# Fitting an antibody Fv to the strands of NATD1

The starting design is an antibody Fv that sits across several strands and a neighboring loop of Protein NATD1 from Lampyrinae fireflies.

Target: MSKPYFTRYFTYFNNPLRLVGSTKIFRSFSRSQSKINELQDQPERKILSLQLDERNIATVQYERNGDTVDLIHSEIPSELQGKGYGHILAQKTFDYIVENNLRMKITCEFLQKVFEKNKSKYGKYVA

Starting design: VH: QVQLQQSGPGLVKPSQTLSLTCTVAGGSISNAKFAWSWIRQPAGKGLEWIGRIWGSGSSSYNPSLKSRVTISVDTSKNQFSLRLSSVTAEDTAVYYCARIKFISGLLAFFLDVWGKGTTVTVSS VL: AIRMTQSPSSLSASVGDRVTITCQASQDIDKFLNWYQQKPGKAPKLLIYVTSKLQTGVPSRFSGSGFGTDFTFTISSLQPEDIATYYCQQDFSEPWTFGQGTKLEIK

Folding the sequences together gives this model.
């Protein structure tokens, strides 16, 4: 096989303060083998991505300033809207903030709505 | 269809601030699927990305220009603007505004709509 | 910043010829490469995004391929209106960077 298939998965080590660009990153390929329902961080692209099924990816676009992550915009593929995937994306995103001992600013209106329903769990992580 | 309408002076004196404005027609600057960018091109040369801004005001700049550049958005006027301070003859270029489109399913960004350009000459 | 290097810097070809332009990234950029056409005195125009996807209204004689660091742009049968400078551009990480351009002329 002289070149990779475009149905590849994204895999990153989630250590943004110690990330040394291309030296620690395994190359992402266009494969459908991204782990379904695992949130992946692409710091060079400022995107959190969640593979929902073989063909569909949900995203959160962000800006990071030190240990504070501004969650700017989230998007669910139109074919999968209204099926609860937005809530899953939000929870995985907030869990990512918690697990990495970060703070968040929630600019995205949808993520703010989910946050309001979950203040007891995530409230102390809002900057 | 979305169009980008550029305005601003074509002649700027050295050490002054270059100020350009881009008006979004046929769409909303606040649409979170898009970001708004400035690119420049010296005569007969290649393209240099200056930076971009989201409608939320979140900006990012080319490190080569970061100390001198500010991009801002005015949602009430559906406009975004470029300020480049302390200009020299090396800042003489055609300046373009452009829309950045993001496609979530492809994780891709590209410059899909461009203004017509503003020729800026820095001269005494 | 990711450097983008195009080859050749200029070329001349006859109408009907197959034209190939290459673009090399200084690091792996996956598939996140776009191609723009700029005619004299005009703004750049998007032709291809995500390596190989044609923008709406772009003729099928234009194509792109590649992955990682090495990318190719092809015009299958050159037309007179294709006189332009062509730029590759990576959207893998900011600052976004362009190749130096390839000036295409008709013999």
């Amino acid at each position: 096989m002289s070149k990779p298939y475009f149905t590849r998965y994204f895999t990153y080590f989630n250590n943004p303060l110690r990330l040394v660009g291309s030296t620690k990153i395994f190359r992402s390929f266009s494969r459908s083998q991204s782990k379904i329902n695992e949130l992946q961080d692409q710091p060079e692209r400022k995107i959190l991505s969640l593979q929902l099924d073989e063909r569909n990816i949900a995203t959160v676009q962000y800006e990071r300033n030190g240990d504070t992550v501004d969650l700017i915009h989230s998007e669910i593929p139109s074919e999968l809207q209204g099926k609860g995937y937005g809530h899953i994306l939000a929870q995985k995103t907030f869990d990512y903030i918690v697990e990495n001992n970060l703070r968040m600013k929630i600019t995205c209106e949808f993520l703010q709505k989910v946050f309001e329903k979950n203040k007891s769990k995530y409230g102390k992580y809002v900057a | 269809q979305v169009q980008l309408q550029q305005s601003g002076p074509g002649l700027v004196k050295p050490s002054q601030t270059l100020s350009l404005t881009c008006t979004v027609a046929g769409g909303s600057i606040s649409n979170a699927k898009f970001a708004w960018s400035w690119i420049r091109q010296p005569a007969g040369k290649g393209l240099e990305w200056i930076g971009r801004i989201w409608g939320s005001g979140s900006s990012s700049y080319n490190p080569s220009l970061k100390s001198r550049v500010t991009i801002s958005v005015d949602t009430s006027k559906n406009q975004f603007s470029l300020r480049l301070s302390s200009v020299t003859a090396e800042d003489t270029a055609v300046y373009y505004c452009a829309r950045i489109k993001f496609i979530s399913g492809l994780l891709a960004f590209f410059l899909d709509v461009w203004g017509k350009g503003t020729t800026v000459t820095v001269s005494s | 910043a990711i450097r983008m290097t195009q080859s050749p810097s200029s070329l001349s070809a006859s109408v009907g010829d197959r034209v190939t332009i290459t673009c090399q990234a200084s690091q792996d950029i996956d598939k996140f490469l776009n191609w723009y056409q700029q005619k004299p005195g005009k703004a750049p125009k998007l032709l291809i995004y995500v390596t190989s996807k044609l923008q709406t209204g772009v003729p099928s004689r234009f194509s792109g391929s590649g992955f990682g660091t090495d990318f190719t742009f092809t015009i299958s049968s050159l037309q007179p209106e294709d006189i332009a400078t062509y730029y590759c551009q990576q959207d893998f990480s900011e600052p976004w960077t362009f190749g130096q351009g390839t000036k295409l002329e008709i013999k």

Every structure here is a computational prediction, and every outcome is calculated from its interface, not measured. Numbering is sequential along each chain and follows no antibody scheme. Binder residues are marked VH or VL.

VH covers the strands. In CDR-H3, VH F102 lies against target I47, T59 and Q61, while VH S104 hydrogen bonds to target T59. VH W54 rests on target Q61 and I72, and VH A32 on target H73.

The chains meet at the target's E44–K46 loop. Target R45 is surrounded by VH F109, VL F32 and VL F92 and forms a salt bridge with VL D91, while target K46 pairs with VL E94. Each mutant is made from, and compared with, the best design so far, called the incumbent.

## Around the target's R45 loop

The first mutant combines VH L107W with VL F32Q/S93Y. VH L107 touches target I47 and makes a backbone hydrogen bond to target R45. VL F32 leans on that same arginine, and VL S93 on target E44.

This mutant is predicted to bind far worse, and it has no reliable placement on the target. Tryptophan may crowd the leucine's site, and glutamine gives up an aromatic face suited to arginine, but their effects cannot be separated.

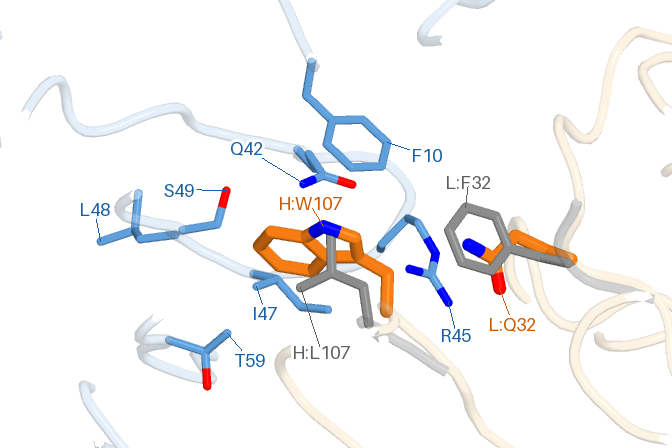
VH L107W and VL F32Q are overlaid on the incumbent's pose near target R45 and I47, with old side chains gray, new ones orange and target residues blue. In every panel, a dashed line is a polar contact in that particular model; a bond that most other predictions lack is treated as absent in the text.

Next comes VH S104E/L107W with VL S93V. The original VH S104 bonds to target T59 and lies against target E75, while the other positions meet target R45, I47 and E44 as before.

The modelled interaction gets much weaker, leaving no trustworthy pose to inspect. A glutamate beside target E75 could be repelled, though the tryptophan shared with the previous mutant is also a suspect.

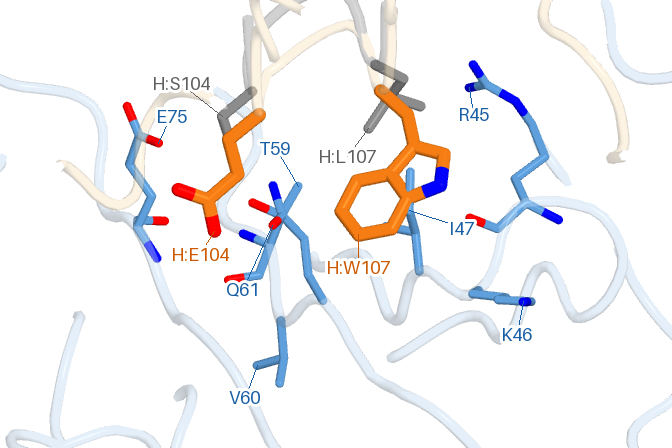
VH S104E/L107W is overlaid on the incumbent's pose beside target R45, I47, T59 and E75.

VH S56F with VL F92A adds one ring and removes another. VH S56 only grazes target I72 and T107, whereas VL F92 rests against target E44 and R45 and makes a backbone hydrogen bond to the latter.

The predicted effect is strongly negative, and the Fv cannot be positioned with confidence. Alanine may strip useful cover from the target loop, or the new phenylalanine may not fit.

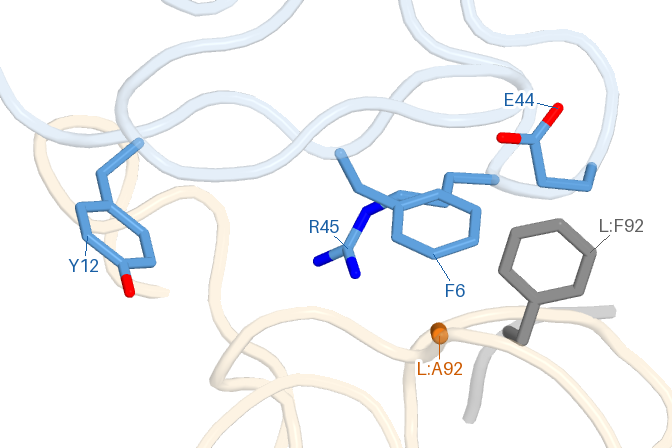
VL F92A is shown with target F6, Y12, E44 and R45.

## The CDR1 loops

In VH K33S/A35W with VL K31R, the replaced residues are peripheral. VH K33 brushes target H73 and E75, and neither VH A35 nor VL K31 has a consistent partner.

The combination is predicted to bind better and becomes the incumbent. In a shifted pose, VH S33 still skims target H73, VH W35 just reaches target Q61, and VL R31 lies against target N14. VH W54 also gains contact with target H73. The larger side chains may fill unused space, though no single replacement can take the credit.

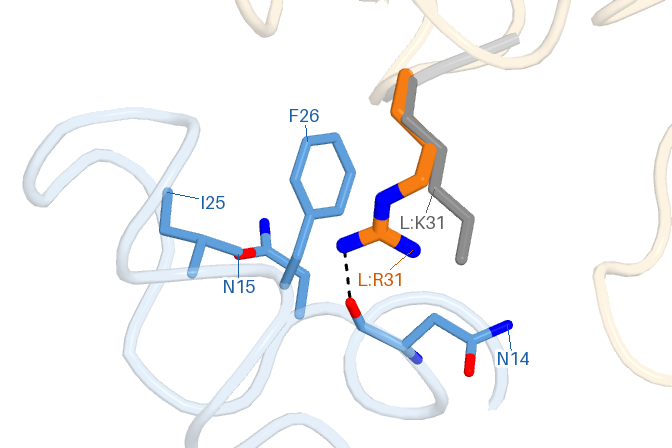
VL K31R appears near target N14, N15, I25 and F26, with the old binder overlaid on the new pose.

## The CDR3 loops at target R45 and I47

VH L107I moves the branch point of a side chain that touches target I47, at a position with a backbone hydrogen bond to target R45.

It is expected to reduce affinity, so leucine stays. Isoleucine keeps both interactions, and the contacts do not explain the loss.

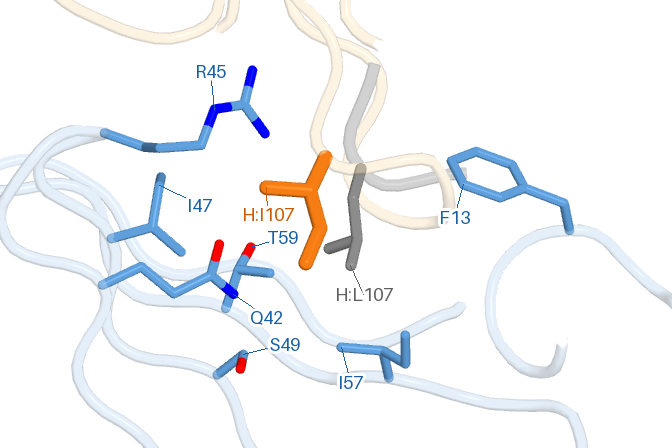
VH L107I is shown among target Q42, R45, I47, S49 and T59.

VL D91T replaces the aspartate that holds target R45 through both a salt bridge and a backbone hydrogen bond.

The modelled interaction gets stronger, and threonine is carried forward. The salt bridge disappears, but the backbone bond survives and the Fv repositions. VH W35 now hydrogen bonds to target Q61 and rests on target I72, while VH A32 trades packing for a backbone bond to target H73. VH W54 comes away from target Q61, and VH F109 from target R45. Releasing the charge pair plausibly lets VH settle better on the strands.

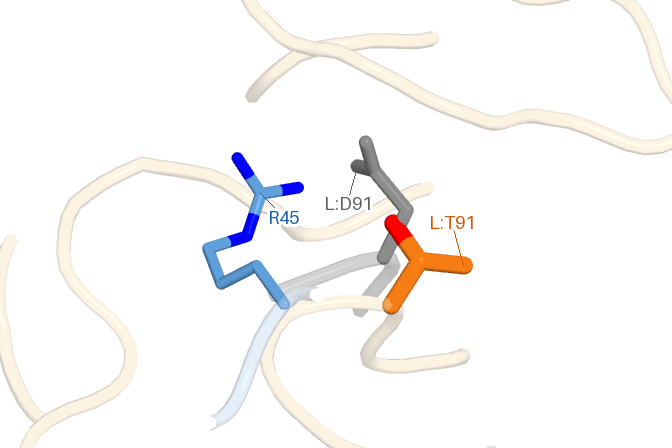
VL D91T is shown beside target R45.

## CDR-H3 along the strands

The next mutant is VH F102Y/A108S with VL S93G. VH F102 spans target I47, T59 and Q61. VH A108 has only glancing contact with target R45, as VL S93 now does with target E44.

This set is predicted to be very damaging. VH Y102 hydrogen bonds to target T59 and stays against Q61, but no longer packs against I47 or T59. VH S108 has no lasting contact, and VL G93 still grazes target E44. As the pose moves, VH W35 gains packing on target Q61, VH F109 loses it, and VH A32 loses its bond to target H73. The added hydroxyl may suit this partly nonpolar patch poorly, although glycine could also loosen CDR-L3.

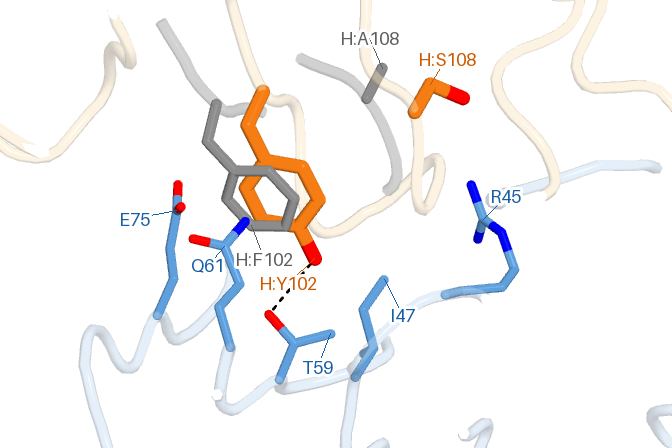
VH F102Y/A108S is shown with target R45, I47, T59 and Q61.

VH A32F/L106D/L107Y alters the alanine whose backbone bond reaches target H73, a leucine with no regular partner, and the leucine at target R45 and I47.

Predicted binding is far worse. Yet VH F32 lies against target H73, and VH Y107 keeps the leucine's contacts while spreading over target S49, I57 and T59 and hydrogen bonding to S49. VH D106 remains unengaged. Elsewhere, VH S104 loses its bond to target T59, and VL R31 approaches the target's own R31. That loss and the like-charge pairing may outweigh the extra contacts.

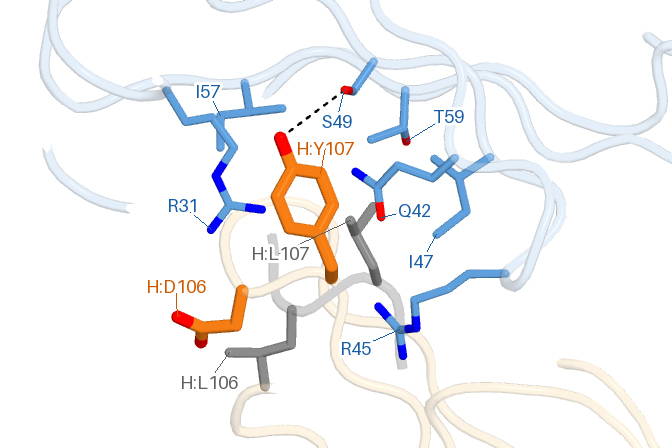
VH L106D/L107Y is shown near target R31, R45, I47, S49, I57 and T59.

VH L106I changes only the leucine that has no persistent contact.

The replacement is predicted to be tolerated, with no clear gain, so the incumbent stays. Isoleucine finds no partner either, though the pose shifts and VH S104 stops packing against target T59. This side chain probably contributes little to the interface.

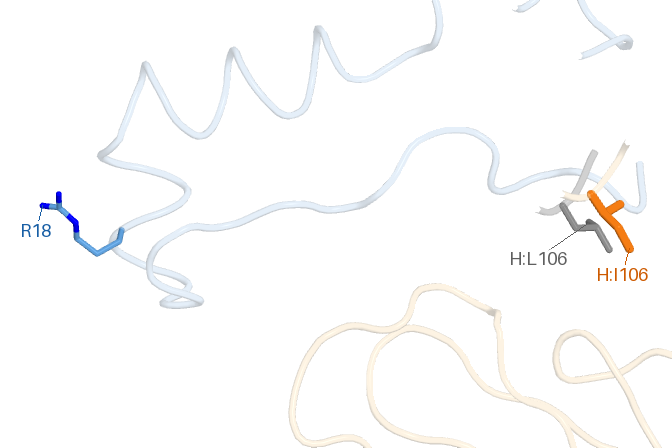
VH L106I is shown with target R18.

VH A32G/S104V trims the alanine at target H73 and replaces a well-connected serine. In the incumbent, VH S104 hydrogen bonds to target T59 and the backbone of I57, and lies against T59 and E75.

The pair is expected to enhance affinity and becomes the incumbent. VH G32 retains the backbone bond to target H73. VH V104 gives up the serine's hydrogen bonds and nestles against target A58, T59, E75 and P77. With the accompanying shift, VL E94 packs against target K46, while VH R52 loses its salt bridge to target E63 and VL F92 its backbone bond to target R45. Valine's methyl groups likely suit the nonpolar surfaces of alanine, threonine and proline, but the glycine may contribute too.

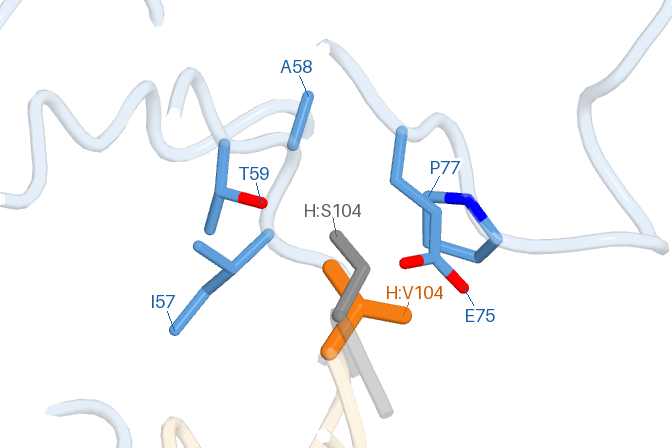
VH S104V is shown among target I57, A58, T59, E75 and P77.

## CDR-H2 and the surface from target E63 to H73

VH S59T/S60D changes neighboring serines at the rim. Both lightly touch target E63, and VH S60 also skims target K46.

The modelled interaction gets weaker. VH T59 remains marginal, while VH D60, in a shifted pose, forms a salt bridge with target K46 but also presses against target E63. Repulsion between the acids may cost more than the bridge returns.

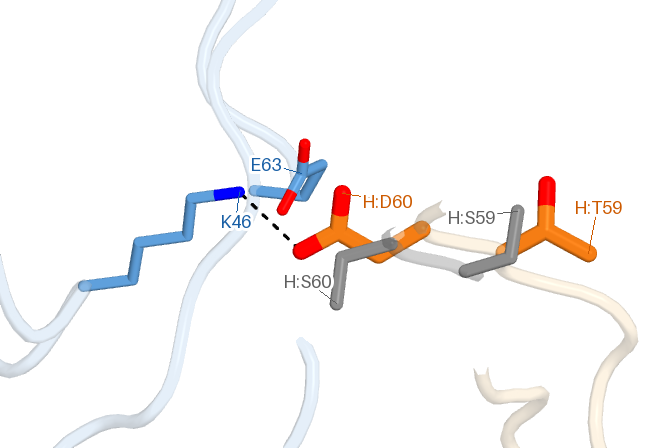
VH S59T/S60D is shown with target K46 and E63.

VH S59T alone adds a methyl group to the serine at the edge of target E63.

Predicted binding is essentially unchanged, and the incumbent is kept. Threonine makes the same faint contact, while VH S60 gains a hydrogen bond to target K46 and VL F92 recovers its backbone bond to target R45. This points to the aspartate as the likely liability in the previous mutant.

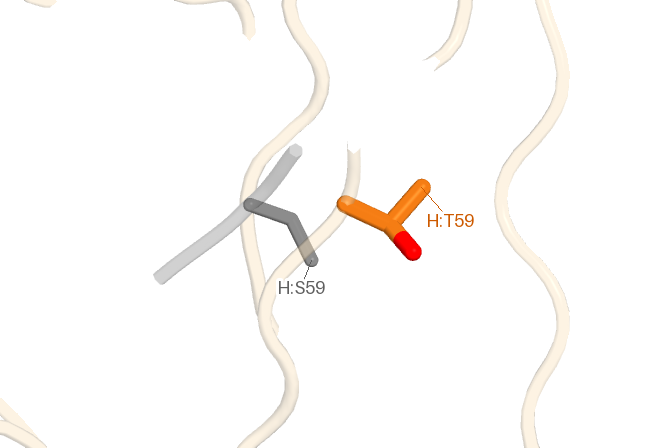
VH S59T is shown with no target residue near enough to draw.

VH W54S/L107Y comes with VL R31A. VH W54 covers target I72 and H73, VH L107 supplies its backbone bond to target R45, and VL R31 by now has no stable contact.

The mutant is expected to reduce affinity sharply, and no dependable pose emerges. Losing the broad tryptophan surface is a plausible cause, but every mutant replacing VH L107 has also fared worse.

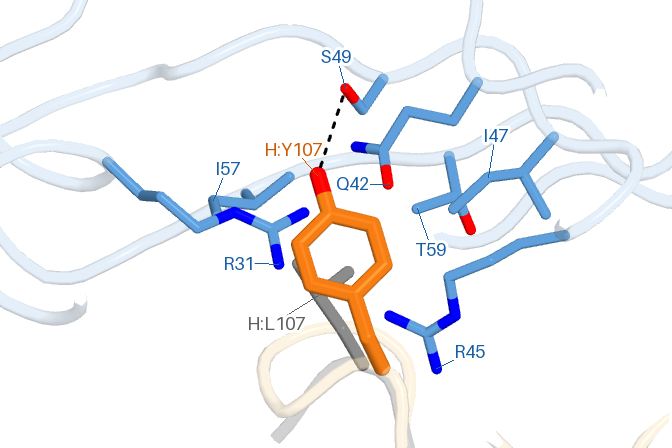
VH L107Y is shown near target R45, I47, S49, I57 and T59.

VH S58Y with VL T91S involves both sides of the site. VH S58 hydrogen bonds to target D70 and touches I72, while VL T91 makes a backbone bond to target R45.

The predicted effect is heavily negative. VH Y58 lies across target E63, D70 and I72 without the serine's hydrogen bond, and VL S91 scarcely reaches target R45. The pose shifts, and VL S93 gains a bond to the backbone of target E44. The new contacts apparently do not repay the lost bonds, though neither replacement is tested alone.

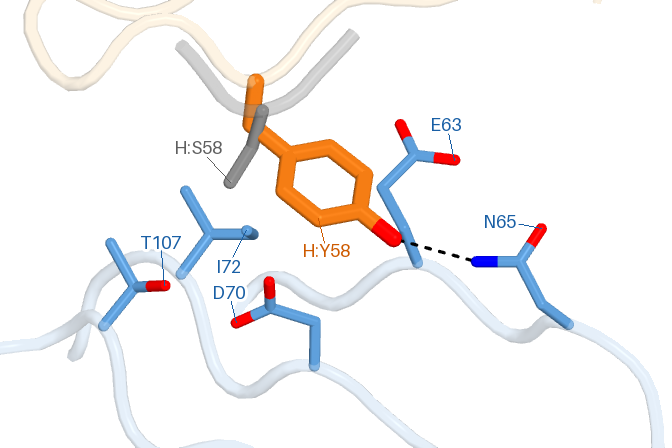
VH S58Y is shown with target E63, N65, D70, I72 and T107.

## The whole interface

The best design carries VH A32G/K33S/A35W/S104V and VL K31R/D91T. It is predicted to bind far better than the start, and its interface is modelled with confidence.

Final design: VH: QVQLQQSGPGLVKPSQTLSLTCTVAGGSISNGSFWWSWIRQPAGKGLEWIGRIWGSGSSSYNPSLKSRVTISVDTSKNQFSLRLSSVTAEDTAVYYCARIKFIVGLLAFFLDVWGKGTTVTVSS VL: AIRMTQSPSSLSASVGDRVTITCQASQDIDRFLNWYQQKPGKAPKLLIYVTSKLQTGVPSRFSGSGFGTDFTFTISSLQPEDIATYYCQQTFSEPWTFGQGTKLEIK

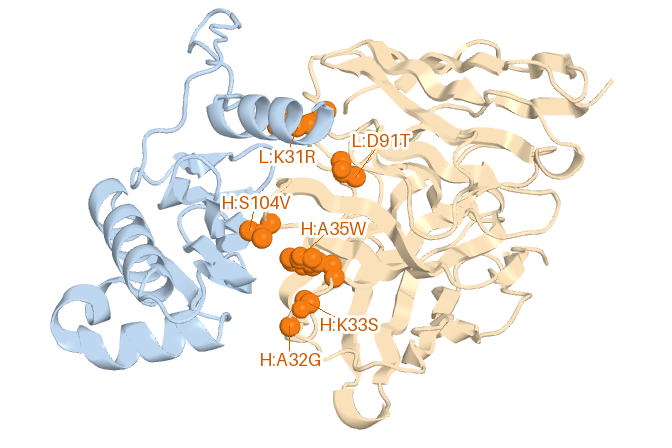
The final complex has the target in pale blue, the binder in pale orange and the side chains that differ from the start as orange spheres.

On the target's strands, the predictions favor aromatic and nonpolar cover: phenylalanines at VH 102 and 109 over target I47 and Q61, tryptophans at VH 35 and 54 around target I72, and a compact valine at VH 104 near target A58 and P77. Small residues supply hydrogen bonds, from VH G32 to target H73 and from VH S58 to target D70. These preferences rest on combined replacements and modelled contacts, so their individual weights are uncertain.

At target R45, the predictions favor phenylalanines at VL 32 and 92, with backbone bonds from VH 107 and VL 91. Single replacements give the firmest guidance here: leucine over isoleucine at VH 107, and threonine over aspartate at VL 91, even at the price of a salt bridge. Next door, the acidic VL E94 complements target K46.

The predictions disfavor mutants that remove interface rings, put bulky aromatics at VH 107, or bring new acids beside target E63 or E75. Conservative changes at VH 59 and 106 appear to offer little either way.